A phenylalanine on a loop, flanked by strands bearing leucine and methionine, marked the binding site on this target, a bacterial DUF2092 domain-containing protein.

Target sequence: MDKIARKLITPSVARITGAGLALIAGLGITQAAHADEAYAKSQLKNMSDYMSAQKNISFNYDTILEVVTKDQQRLALAGSGAVSINRPDKLHSTRSSGFADMEMLFDGKTLTLIGKGKNIYTQIEVPGTLDHLFDVLRDKYDRPLPGADLFMSNPQDQLMAGVTNIKDLGSGVIGGVECDHLAFRKKEVDWQIWIAQGERPYPCRYSVTSKKVAGGPQYSIQLSDWKSGDAVAPEDFAFNNSTNAKKIELKDLPNAEDLPSNFVRGKTK

Starting minibinder, 78 residues: DKAERAKRFFRWAFDNVPPDQLEQILDFFGPFAIFFPSSEFRSASSDEERLRLLRKAFNNLLFILFGIPPSELDEEEE

All structures and outcomes here came from computation, and none was measured by experiment. Mutations were always in the binder.

## Trial 1: p.Phe9Ile + p.Pro18Phe

Phe9, in the first helix, lay against target Leu77 and Phe99, and loop residue Pro18 against target Thr69 and Lys70. Compared with the starting design, the double mutant was predicted to be equivalent and was not kept. Ile9 retained only target Phe99, and Phe18 only target Lys70, so the lost contacts may have been dispensable or offset elsewhere.

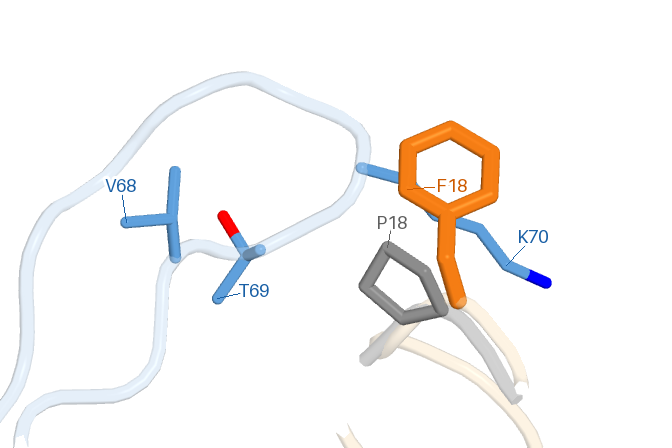
The p.Pro18Phe mutation beside target Val68, Thr69 and Lys70, with the old side chain gray, the new one orange and target residues blue. Only one of the repeated predictions is pictured each time, with dashes for its possible hydrogen bonds; the text goes by what most predictions agree on, which may be fewer bonds.

## Trial 2: p.Phe66Thr

Phe66, in the fourth helix, rested on target Phe99. Once threonine was introduced, the modelled interaction weakened. Thr66 only grazed target Phe99 and Lys118, suggesting that a small polar side chain could not replace the ring's broad hydrophobic surface.

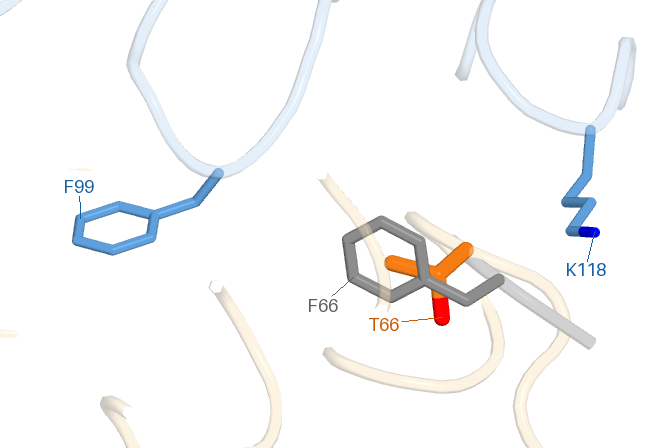
The p.Phe66Thr mutation near target Phe99 and Lys118.

## Trial 3: p.Phe32Met

Loop residue Phe32 sat against target Met102, Leu113 and Ile114. The methionine variant was computed to bind neither more strongly nor more weakly, and was set aside. Met32 reached the same partners, so this patch probably needed hydrophobic bulk more than aromaticity.

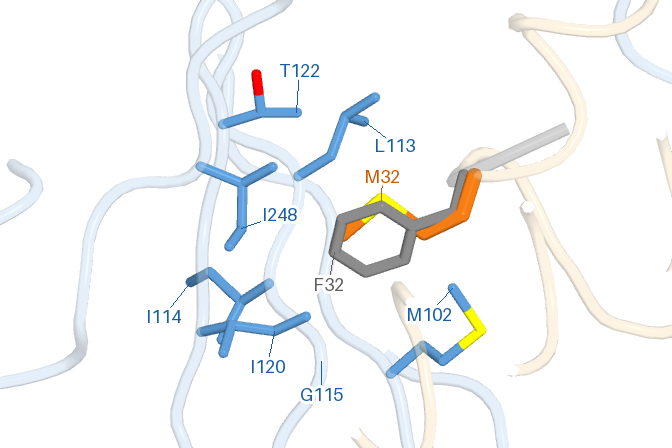
The p.Phe32Met mutation with target Met102, Leu113 and Ile114.

## Trial 4: p.Trp12Gln

Trp12, in the first helix, touched target Thr69 and Leu75. Grafting glutamine onto the best design so far left its predicted grip unchanged, and the mutation was dropped. Gln12 made no lasting contact, implying that the tryptophan had contributed little despite its size.

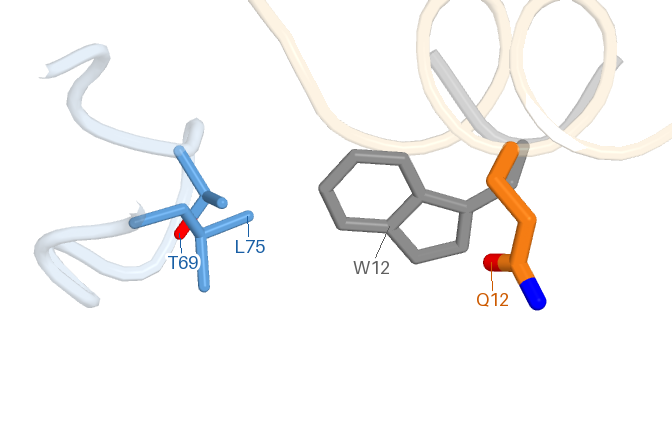
The p.Trp12Gln mutation near target Thr69 and Leu75.

## Trial 5: p.Phe28Tyr

Phe28, in the second helix, nestled among target Leu65, Leu77, Ala78 and Ser97. Tyrosine was a probable wash in the prediction and was not adopted. It exchanged target Leu65 for Phe99 and hydrogen-bonded to the target's Gly98 backbone, while a backbone bond to target Arg95 disappeared. Gains and losses may have cancelled.

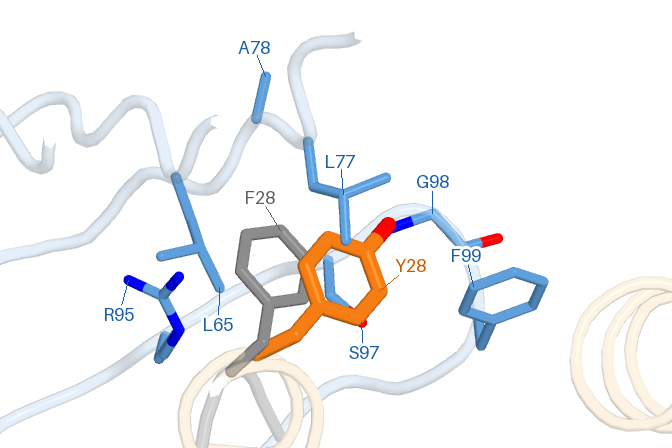
The p.Phe28Tyr mutation among target Leu65, Leu77, Arg95, Gly98 and Phe99.

## Trial 6: p.Ser38Arg

Ser38, in the third helix, hydrogen-bonded to target Arg143. Arginine seemed to leave the computed affinity higher, and this became the best design so far. Arg38 lay along target Tyr141 and Asp142 and hydrogen-bonded to the backbone of that tyrosine. Its long side chain, offering both packing surface and hydrogen-bond donors, probably outweighed repulsion from target Arg143.

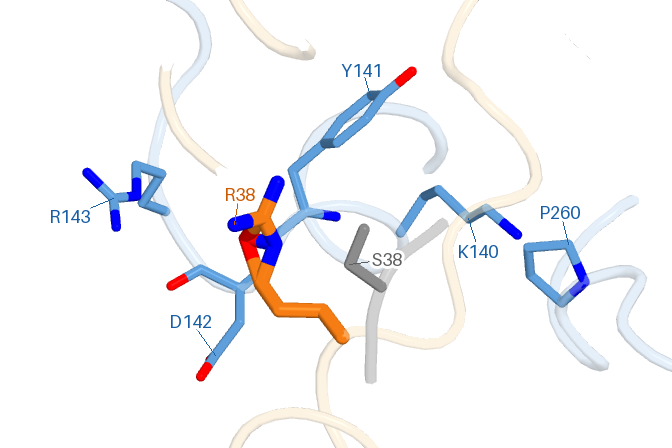
The p.Ser38Arg mutation beside target Tyr141, Asp142 and Arg143.

## Trial 7: p.Leu65Pro

The binder's Leu65, in the fourth helix, contacted target Ala100 and Met102. Against the best design so far, the proline variant was predicted to be weaker. Pro65 met target Ile120 instead, and the binder shifted. Proline lacks the backbone hydrogen that helices use for bonding, so distortion may have compounded the lost packing.

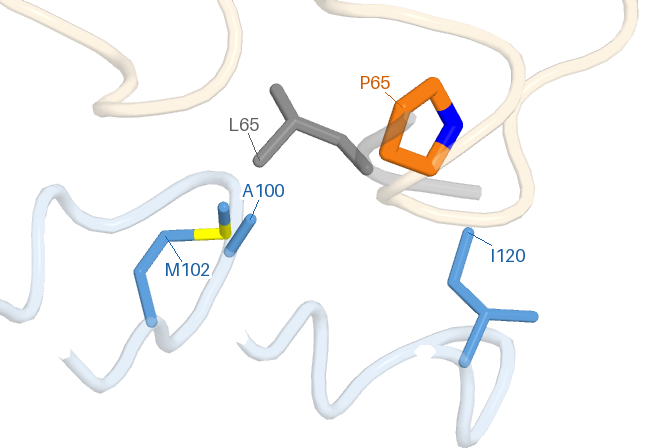
The p.Leu65Pro mutation with target Ala100, Met102 and Ile120.

## Trial 8: p.Pro31Trp + p.Phe36Trp

In the binder's central loop, Pro31 touched target Met104 and Leu137, while Phe36 had no consistent partner. With both tryptophans introduced, the modelled interaction persisted at about the same strength, and neither was kept. The binder moved, placing Trp31 against target Ser93, Thr94 and Arg95, while Trp36 skimmed target Asp142. Repositioning perhaps accommodated the extra bulk.

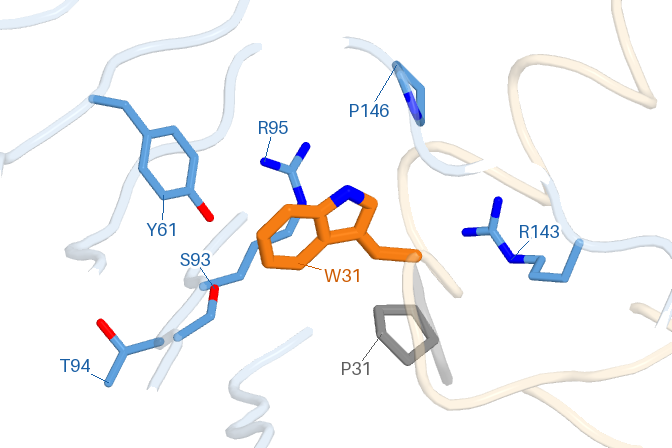
The p.Pro31Trp mutation near target Ser93, Thr94 and Arg95, with the old binder superimposed on the new pose.

## Trial 9: p.Pro31Leu

Pro31, still against target Met104 and Leu137, was next replaced alone. Built from the best design so far, the leucine variant was the weaker predicted binder. Leu31 contacted target Met102, Met104 and Leu113, a reasonable hydrophobic match that did not explain the decline.

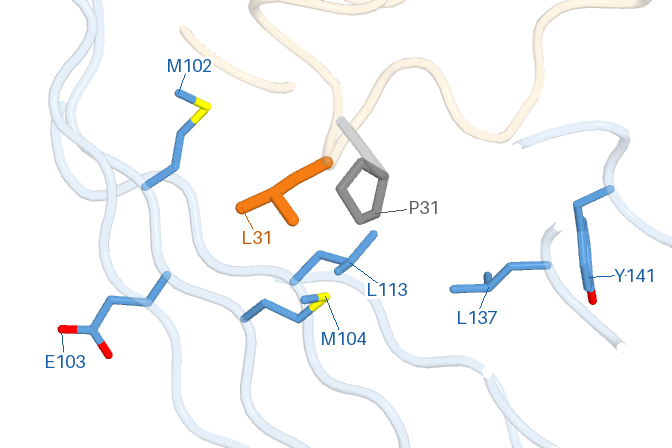
The p.Pro31Leu mutation among target Met102, Met104, Leu113 and Leu137.

## Trial 10: p.Ala33Ile + p.Arg42Tyr

Loop residue Ala33 had no stable contact, and Arg42, in the third helix, formed a salt bridge with target Asp142. Grafting in both mutations left the expected grip unchanged, so they were not carried forward. The binder settled differently, with Ile33 on target Arg143 and Tyr42 on target Lys7. New packing may have compensated for the lost charge pair.

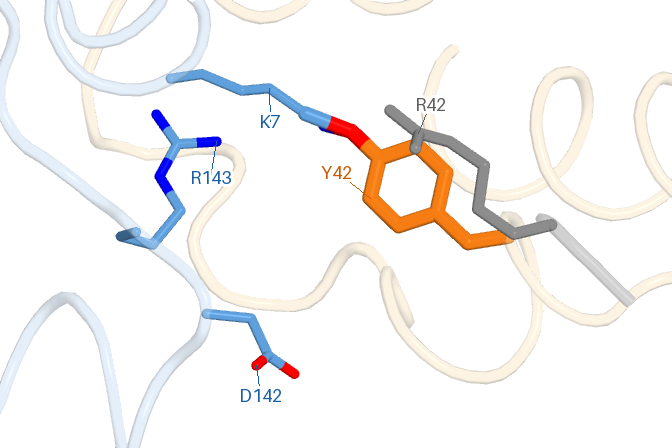
The p.Arg42Tyr mutation with target Lys7, Asp142 and Arg143.

## Trial 11: p.Arg38Pro + p.Leu65Phe

Arg38 bonded to the target's Tyr141 backbone, and binder Leu65 touched target Ala100 and Met102. The prediction for this pair was a probable impairment. Phe65 kept the leucine's partners, whereas Pro38 rested on target Asp142 and Arg143 without the hydrogen bond. That made proline the likelier cause, although this trial could not separate the mutations.

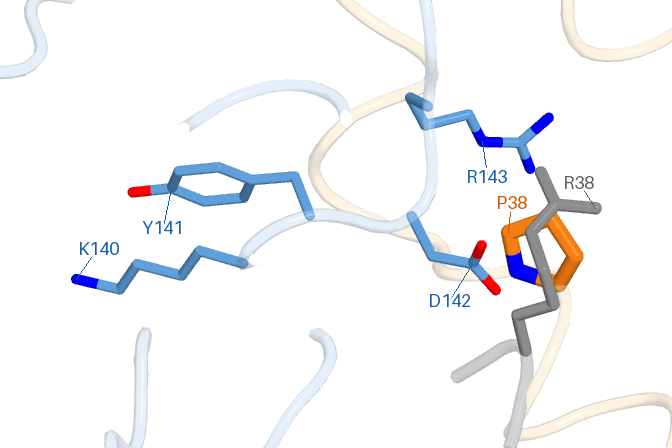
The p.Arg38Pro mutation beside target Tyr141, Asp142 and Arg143.

## Trial 12: p.Val17Phe + p.Lys56Gln

Loop residue Val17 touched target Val67, and Lys56, in the fourth helix, hydrogen-bonded to target Asn255. Together the mutations appeared to leave predicted affinity higher, and both joined Arg38 in the best design so far. Phe17 stretched along target Val67, Val68 and Thr69, while Gln56 stayed against target Asn255 without the bond. Broader coverage of the strand was a plausible reason, but neither mutation was tested alone.

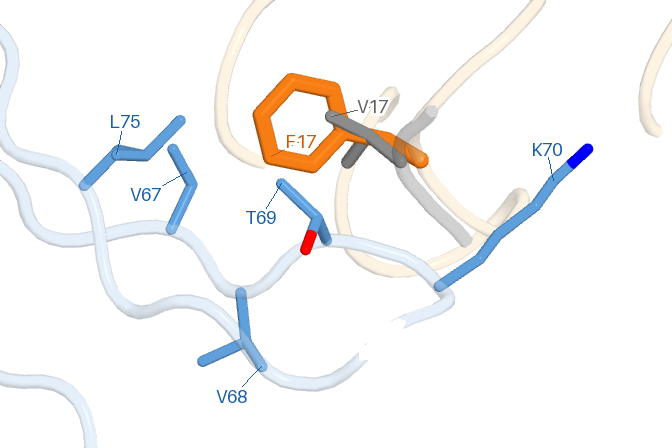
The p.Val17Phe mutation alongside target Val67, Val68 and Thr69.

## Trial 13: p.Phe29Met

Phe29, in the second helix, bridged target Phe99 and Met102. Relative to the best design so far, methionine gave weaker computed binding. Met29 held only target Phe99, suggesting that a flexible, narrower side chain could not span both partners as the ring had.

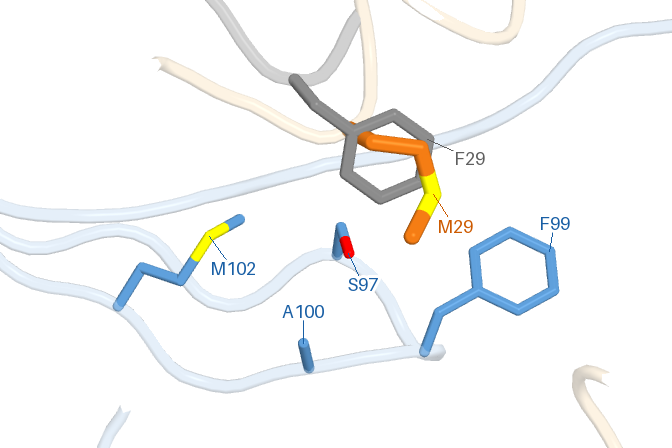
The p.Phe29Met mutation near target Phe99 and Met102.

## Trial 14: p.Arg38Glu + p.Ile64Gln

Arg38 now lay against target Lys140 and Tyr141, bonding to the lysine's backbone. Ile64, in the fourth helix, only brushed target Ile120, Thr122 and Ile248. Once both were replaced, the predicted interaction weakened. The binder shifted, Gln64 met target Ile120 and Leu253, and Glu38 formed a salt bridge with target Arg143. That pairing apparently did not make up for the other changes, though either mutation could have been responsible.

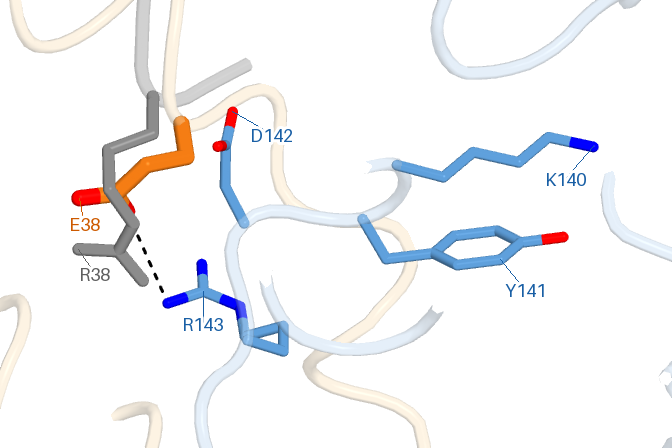
The p.Arg38Glu mutation with target Lys140, Tyr141, Asp142 and Arg143.

## Trial 15: p.Asp27Gln + p.Arg38Pro

Asp27, in the second helix, scarcely reached target Tyr141, while Arg38 held the target's Lys140 backbone. Grafting this pair onto the best design so far loosened its modelled grip. Gln27 leaned on target Arg143, but Pro38 found no lasting partner, so losing arginine was again the suspected cause.

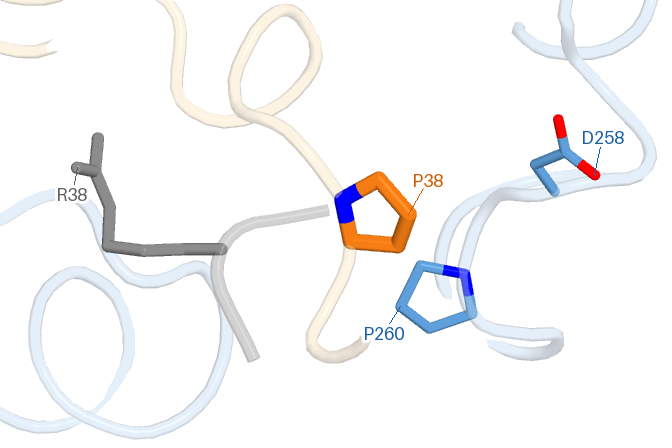
The p.Arg38Pro mutation with target Asp258 and Pro260, the old binder overlaid on the new pose.

## Trial 16: p.Arg38Asp

Here only Arg38, the partner of target Lys140 and Tyr141, changed. Aspartate was computed to be a probable impairment. It made only glancing contact with target Tyr141 and Asp142. Short, negative and unable to donate a hydrogen bond, its side chain presumably suited neither the backbone nor the neighbouring acid.

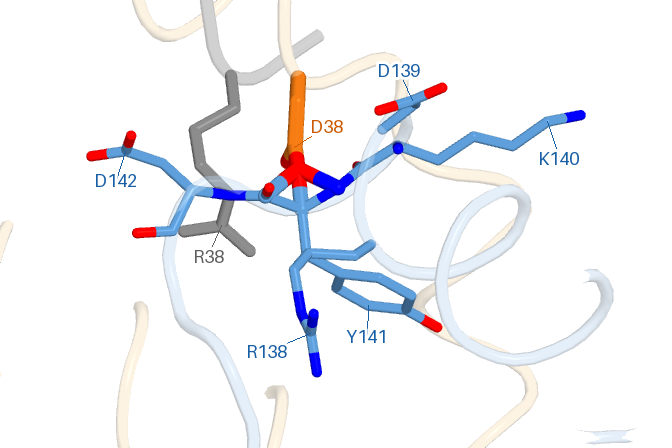
The p.Arg38Asp mutation near target Lys140, Tyr141 and Asp142.

## Trial 17: p.Arg38Pro

Proline, now without a second mutation, replaced the arginine that bonded to the target's Lys140 backbone. It seemed to leave expected affinity lower. Pro38 touched target Tyr141 and Asp142 but made no hydrogen bond, supporting the inference that arginine's reach to the backbone mattered. Strain in the helix may also have contributed.

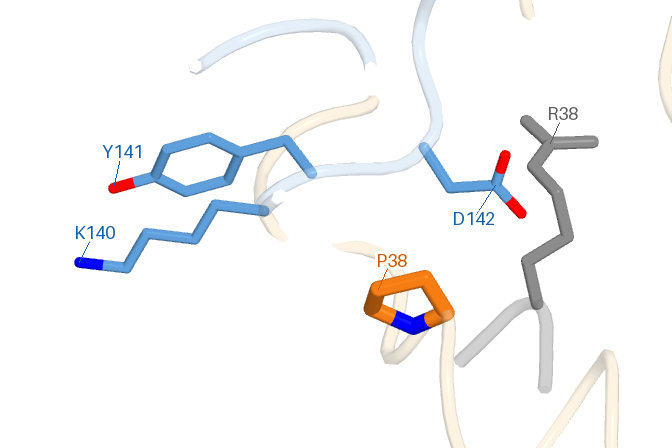
The p.Arg38Pro mutation beside target Lys140, Tyr141 and Asp142.

## The resulting design

The best design overall carried p.Val17Phe + p.Ser38Arg + p.Lys56Gln. It was predicted to bind far better than the starting design, with a confidently modelled interface.

Final sequence: DKAERAKRFFRWAFDNFPPDQLEQILDFFGPFAIFFPRSEFRSASSDEERLRLLRQAFNNLLFILFGIPPSELDEEEE

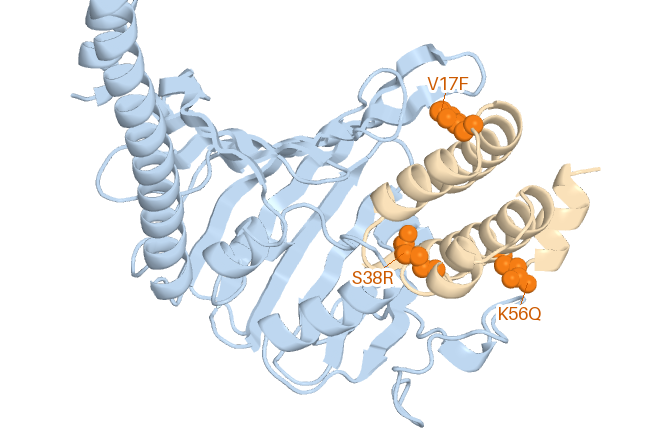
The final complex, with the target pale blue, the binder pale orange and side chains that differ from the start as orange spheres.

The predictions favored a hydrophobic centre over target Phe99, Ala100, Met102 and the nearby strands. In the binder, that meant keeping Phe29, Leu65 and Phe66, with an aromatic ring at position 28 and phenylalanine or methionine at 32. Binder positions 9, 12 and 18 were more forgiving.

Around that centre, the predictions favored arginine at binder position 38, reaching the backbone at target Lys140 and Tyr141. It was the only gain traced to a single mutation. Binder Phe17 on the target's Val67 strand and Gln56 beside target Asn255 were favored as a pair.

The predictions argued against proline or aspartate at binder position 38, and less certainly glutamate, even with a positive target residue nearby. They also disfavored methionine at 29, leucine at 31, proline at 65 and threonine at 66.